Side Chains at the Interface of a Minibinder and a Response Regulator

The starting design is a helical minibinder of 76 residues, and its target is a two-component response regulator from Lactobacillales.

Target sequence: MYKIAICDDEELQSTLLEKMIDTYMINQGLEVDIDIYSSGESLLRGIRNQEIVYQMIFLDIEMDGINGIETAKFIRESDQQVLLNYITSFDDYTLQSFEVSPFRYLLKPVKENEIRILLDAAVDKISSDNQYLFVKVNRTQYQVRCDQIIRITSEKGRKLRITMCNNQEDIVYYARLKDIIANLGSSIFVQVNYGTIINLNYIERIEDTIVHLTNGDQEVISRGKKKKFVECYRNFIERSLGI

Starting design: LKGLTEEQRRRLEIARKKVDAVLKEVKDKGLGDSKSEVQSIVSLMQSIFLKQLPDEIAKEAFKEAIKELFDIIFNR

Predicted complex (target, then binder):
Amino acid sequence: MYKIAICDDEELQSTLLEKMIDTYMINQGLEVDIDIYSSGESLLRGIRNQEIVYQMIFLDIEMDGINGIETAKFIRESDQQVLLNYITSFDDYTLQSFEVSPFRYLLKPVKENEIRILLDAAVDKISSDNQYLFVKVNRTQYQVRCDQIIRITSEKGRKLRITMCNNQEDIVYYARLKDIIANLGSSIFVQVNYGTIINLNYIERIEDTIVHLTNGDQEVISRGKKKKFVECYRNFIERSLGI
Amino acid sequence: LKGLTEEQRRRLEIARKKVDAVLKEVKDKGLGDSKSEVQSIVSLMQSIFLKQLPDEIAKEAFKEAIKELFDIIFNR
């Protein structure tokens, strides 16, 4: 069951988008519940008062009252997971929408093939394609979800530290970084320097050679790793958008 | 991008002009440091090409534009 919100003050556009989404979901044999909101205020009220959690929100930027960007900022205060899809005119593409981590940016008029491509990528991401790293600490083997790993760093004493998301405890164990690289799915991990592998999902921003991670930590991309890093990052962006 | 009809070539030029404007803004304003900015810019460029071109032609033009974007971001 997918919970989807459409937030657009133009009823005709909301109805057309709802129909495209319904058609896709029927053709895929998926259940969907679509709520339509005519304003950002009403959407926020629905989320807050009814405690509704959406998997996807389609959000018109050009709304009276609070606009779509302001609405998205409020949503992100309590929900970092929802896939936000902005709908906008070409002339508005320079809006502050870049600040609130959109899944897709759709130009008006929205076409059925664009919705199909978007929904293919969104459903794939939501259904999760998880991989595990097997970690042996003393005589105990642990399964660590790769999508929960922020970073893996070398420490003295031939140890690795795995930094976990969501305030989980770090995992420290005896291993070599090169052996971990061989066992990791390379699609989301990249080595940035001699002692560090990062998960590309957890990049917040890159300034020159400094990678800022979503947990506030920073890592330096070494000169010898930069070319490979940029290639991996580009490929990651392409894959995450269904390319 | 070979074998384009005259109409497809015209539509490619329209899309390319809009994408070039986006890339110029990225360069002029120093955009692309944040991952969410990169994702937004790439998604916008994809939409521009898909408005004008069949999916297979748009995909080829779009991949070239992504390489240009990354050159701008990482070679400034």

The binder's second helix supplies most of the interface, running past target F98, Y105, L107 and E114 and also meeting I237 and L241. Its third helix rests against the target's C-terminal helix, while its first lies beside target F90 and Y93. All structures and effects on binding described here come from computation, with nothing measured. Each trial mutates the current lead, initially the starting design, and is compared with it.

Q: Binder S40, in helix 2, lies against target F98. What does S40M do?

A: The predicted effect is positive, and this variant becomes the current lead. Methionine keeps the contact with F98 and also reaches target L95 and Y105. Its long nonpolar side chain probably covers a hydrophobic patch that serine is too short to fill.

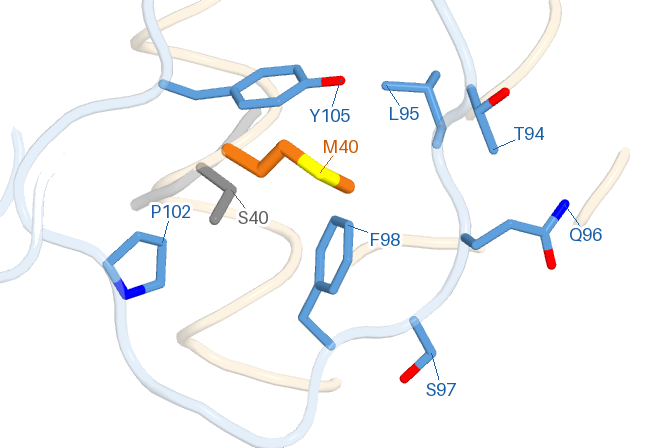
S40M is shown with the old side chain in gray, the new one in orange, and target residues including L95, F98 and Y105 in blue. Throughout, dashed lines are the polar contacts of just the one model drawn; a bond that most other predictions lack is treated as absent in the text.

Q: Binder K35, early in helix 2, hydrogen-bonds to the backbone of target L200, N201 and I203 and leans on I203 and Y233. How does K35S fare?

A: The predicted effect is strongly negative. Serine bonds to the backbone of target I203 and E204 but no longer reaches L200, N201 or Y233. Lysine's length likely matters because it delivers a charged amine to a cluster of backbone carbonyls.

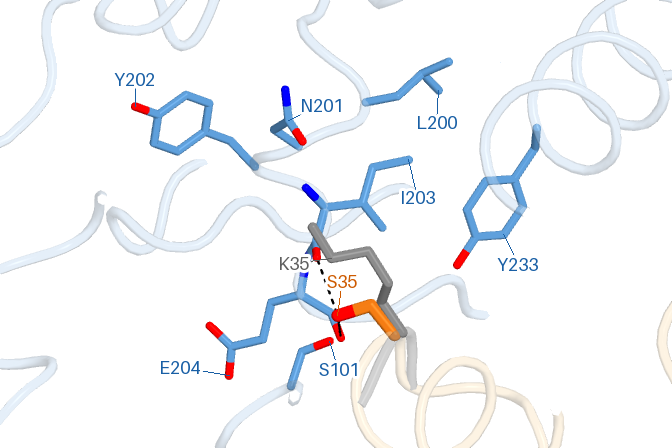
K35S is shown beside target L200, N201, I203, E204 and Y233.

Q: In helix 3, binder F74 sits against target I206, V230 and Y233. What follows from F74M?

A: This mutation has a negative predicted effect. Methionine touches target F229 and V230 but gives up I206 and Y233, suggesting that a broad ring spans this surface better than a slender chain.

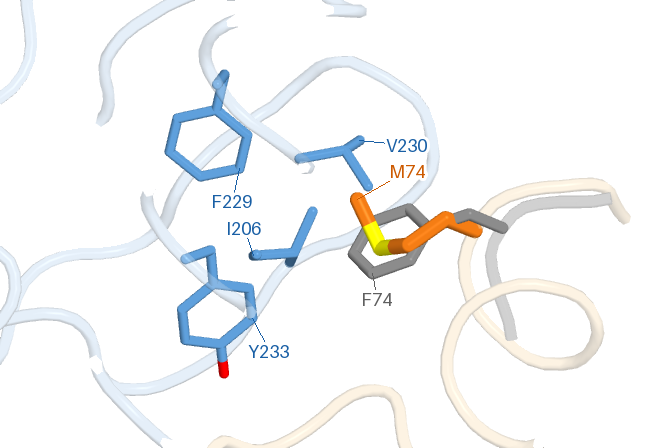
F74M appears with target I206, F229, V230 and Y233.

Q: What if F74R replaces that same ring, beside target I206, V230 and Y233, with arginine?

A: Here the predicted effect is large and negative, so F74 stays. Arginine finds no lasting contact with the target, presumably because its charged tip is poorly suited to a largely nonpolar site.

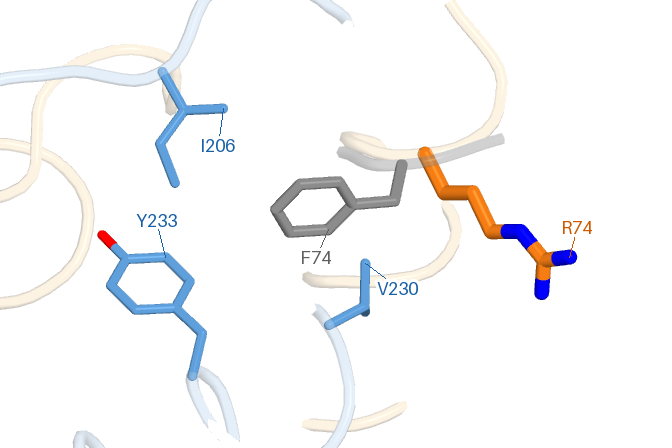
F74R appears with target I206, V230 and Y233.

Q: In helix 2, binder S36 bonds to the backbone of target F98. Binder K51 touches target L107, bonds to the P109 backbone and forms a salt bridge with E114. What comes of S36A/K51Q?

A: The pair has a positive predicted effect, and both mutations join the current lead. Alanine rests on target S101. Glutamine hydrogen-bonds to E114 and to the backbone of both L107 and P109, while its own backbone bonds to target K111. These bonds may make up for the lost salt bridge, although neither mutation can be credited separately.

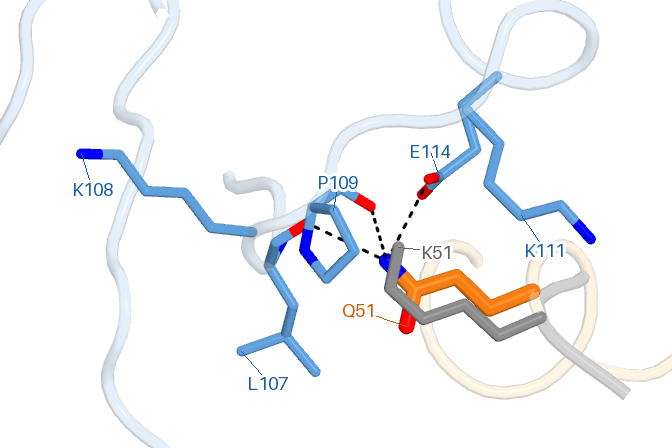
K51Q is drawn among target L107, P109, K111 and E114.

Q: Binder V42, midway along helix 2, contacts target I237 and L241. What happens with V42A?

A: The predicted effect is positive, and A42 is carried forward. Alanine only grazes those two residues, while binder I66 gains contact with I237. A smaller side chain may let neighboring helices settle against the target, but the contacts do not clearly explain the gain.

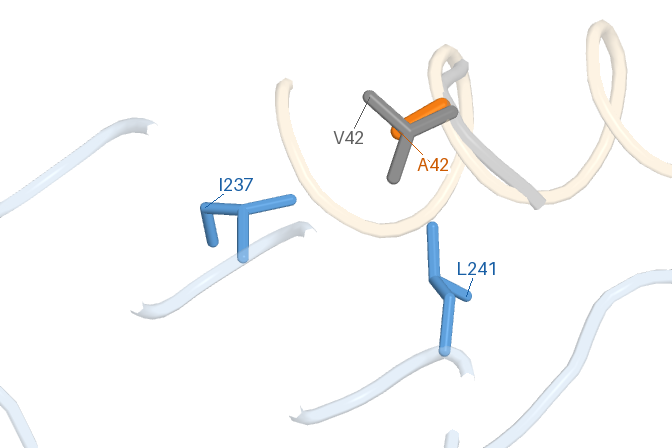
V42A is shown next to target I237 and L241.

Q: Binder Q39, in helix 2, bonds to target S101. In helix 3, binder D55 bonds to target N113 and forms a salt bridge with R116, and binder F62 touches target L241 and I243. How does Q39L/D55W/F62T compare?

A: Together they give a positive predicted effect, and all three enter the current lead. Leucine meets target P102 and I237, tryptophan covers I117, G242 and I243, and threonine retains only I243. Added nonpolar burial plausibly outweighs the lost polar bonds, though each mutation's share is unknown.

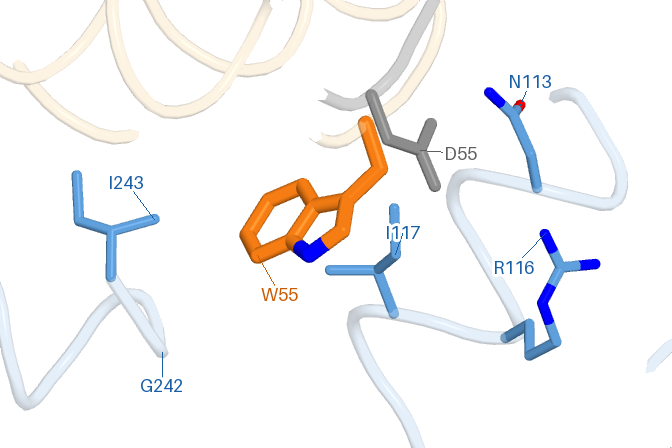
D55W is drawn with target N113, R116, I117, G242 and I243.

Q: Binder L50, late in helix 2, rests on target E114 and I117. What does L50H do?

A: Its predicted effect is negative, and leucine remains. Histidine keeps E114 but loses I117, probably because a polar ring is a poorer partner for isoleucine.

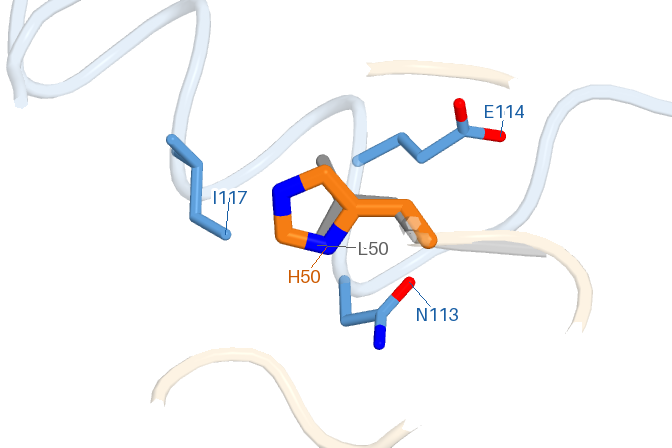
L50H is shown beside target N113, E114 and I117.

Q: Binder K18, in helix 1, now only brushes target Y93, and binder Q46, in helix 2, bonds to the backbone of target L241. What about K18T/Q46F?

A: The predicted effect is negative. Threonine makes scant contact with target F90. Phenylalanine lies against target I117, L241 and I243, but the backbone bond is gone and binder W55 loses I243. The new ring may compete with tryptophan for the same surface, though K18T could also contribute.

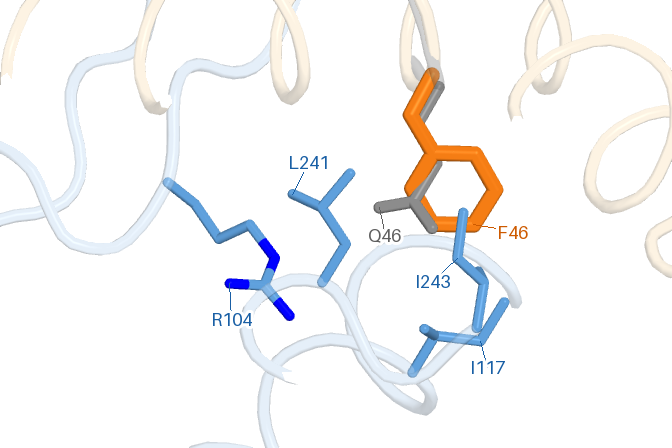
Q46F appears among target R104, I117, L241 and I243.

Q: Binder S34, in the loop before helix 2, lightly touches target F98, E204 and R205, while binder I41, within that helix, skims target L95. How does S34D/I41E turn out?

A: This pair's predicted effect is negative. Aspartate forms a salt bridge with target R205, but glutamate has no stable partner, and binder A36 and E37 lose their packing against target F98 and S97, respectively. Placing a charge near the hydrophobic patch may cost more than the bridge returns, although the mutations are not tested apart.

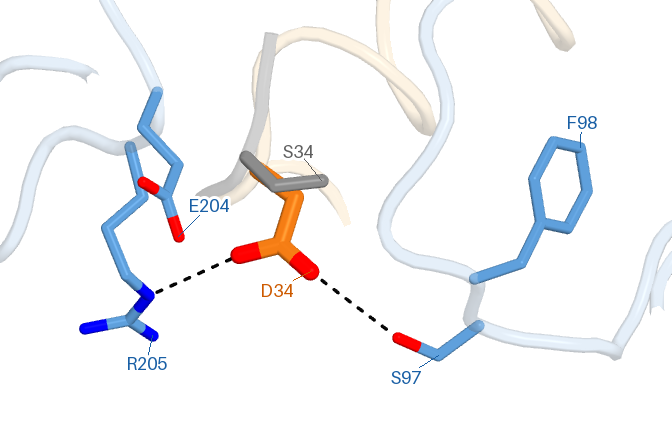
S34D is drawn with target S97, F98, E204 and R205.

Q: Binder K35 bonds to the backbone of target L200, N201 and I203. Farther along helix 2, binder S43 touches target R104 and Y105 and bonds to the Y105 backbone. What results from K35I/S43M?

A: A strongly negative effect is predicted. Isoleucine contacts target I203, Y233 and F236, and methionine spreads across P102 through Y105 and L241, but neither side chain can make the old hydrogen bonds. Extra packing apparently cannot replace them. This agrees with K35S, while leaving the separate effect of S43M uncertain.

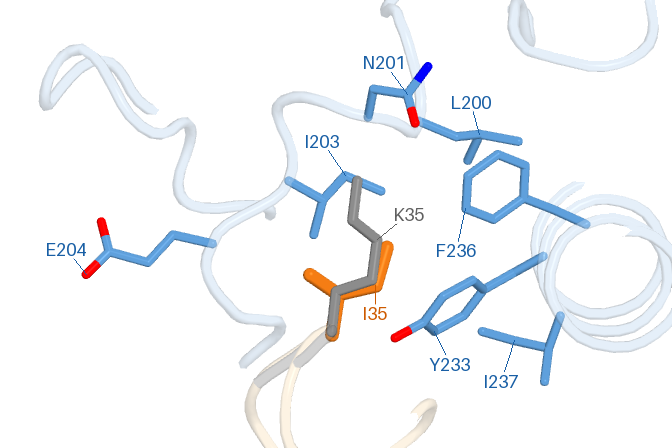
K35I is shown with target L200, N201, I203, Y233 and F236.

Q: Binder Q51 bonds to the backbone of target L107 and P109, and through its own backbone to target K111. What does Q51I change?

A: The predicted effect is negative, so glutamine is kept. Isoleucine loses these bonds and hardly reaches K111. Lysine and glutamine can both donate hydrogen bonds to the target backbone, which seems to be what this site rewards.

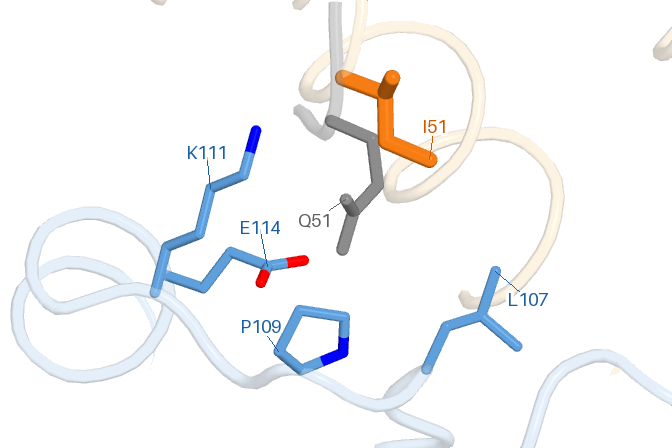
Q51I appears beside target L107, P109, K111 and E114.

Q: Binder M40 lies among target L95, F98 and Y105. How does M40E fare?

A: The mutation is negative in its predicted effect. Glutamate still touches F98 and Y105 but loses L95. Taken with the original serine, this suggests that the position needs nonpolar character as well as length.

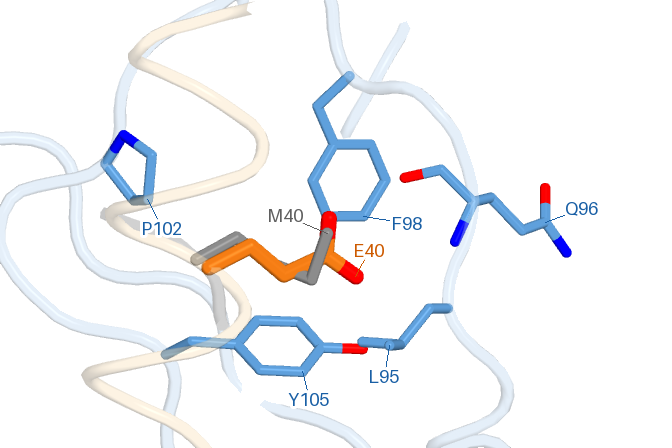
M40E is drawn with target L95, F98, P102 and Y105.

Q: Binder S34 sits loosely by target F98, E204 and R205. In helix 2, binder S47 touches target L106 and bonds to E114 and the L107 backbone. What happens with S34N/S47R?

A: For this pair, the predicted effect is negative. Asparagine rests against target R205, and arginine lies on L107 without serine's hydrogen bonds. Binder S43 also loses its bond to target Y105, and binder L39 loses target P102. Arginine's bulk may disturb the close fit of helix 2, though S34N cannot be excluded as a cause.

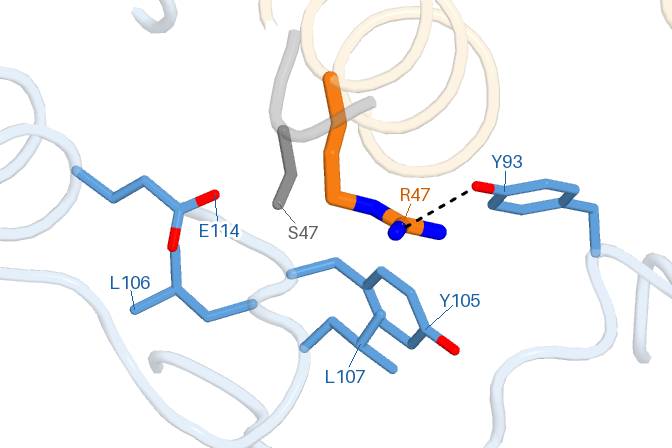
S47R is shown among target Y105, L106, L107 and E114.

Q: Binder D33, in the loop before helix 2, shares a backbone-to-backbone hydrogen bond with target I206. What does D33E do?

A: The predicted effect is roughly neutral, and the current lead stands. Glutamate keeps that bond and adds a salt bridge to target R205. The backbone pairing, available to either residue, probably matters more than the added charge pair.

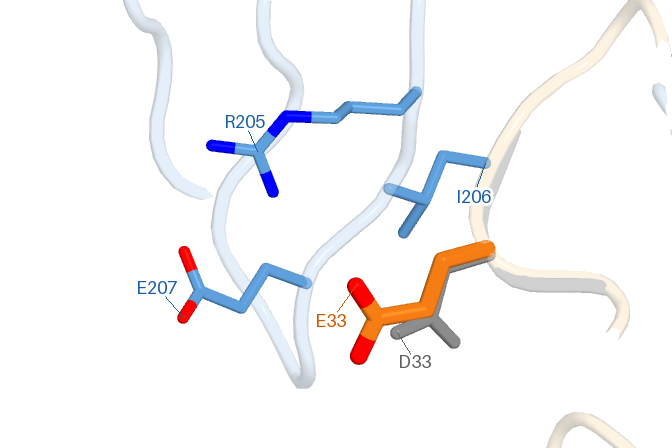
D33E appears with target R205, I206 and E207.

The best design of the series therefore carries S36A/Q39L/S40M/V42A/K51Q/D55W/F62T. It ranks far above the start in predicted binding, and its interface is modelled with confidence.

Final design: LKGLTEEQRRRLEIARKKVDAVLKEVKDKGLGDSKAEVLMIASLMQSIFLQQLPWEIAKEATKEAIKELFDIIFNR

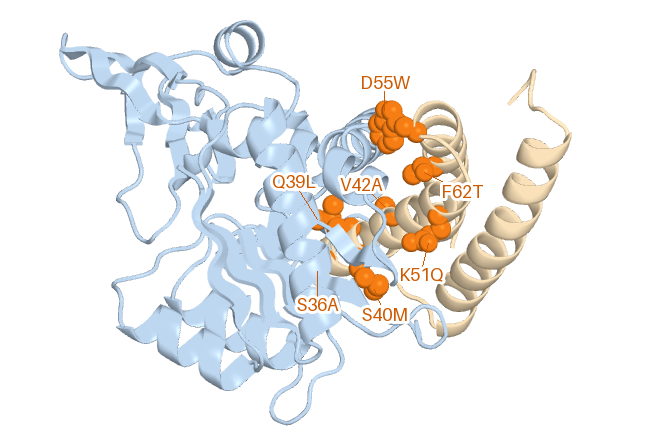
The final complex shows the target in pale blue and the binder in pale orange, with side chains that differ from the start as orange spheres.

Against this target, the predictions favor a binder that combines hydrogen bonds to the target backbone with well-placed nonpolar contacts. The clearest polar preferences are lysine at binder position 35, reaching target L200, N201 and I203, and a donor such as glutamine at 51, reaching target L107 and P109. Binder S43, Q46 and S47 also bond to the backbone and appear worth keeping, though that evidence comes from paired mutations.

On the nonpolar surfaces, the predictions favor binder M40 against target L95, F98 and Y105, binder L50 against target I117, and binder F74 against target I206, V230 and Y233. Small alanine is preferred to valine at binder position 42, while L39 and W55 are supported as a group with T62. The predictions argue against charge at binder positions 40 and 74, against trading backbone hydrogen bonds for bulk, and against relying on a salt bridge to target R205 to improve the design.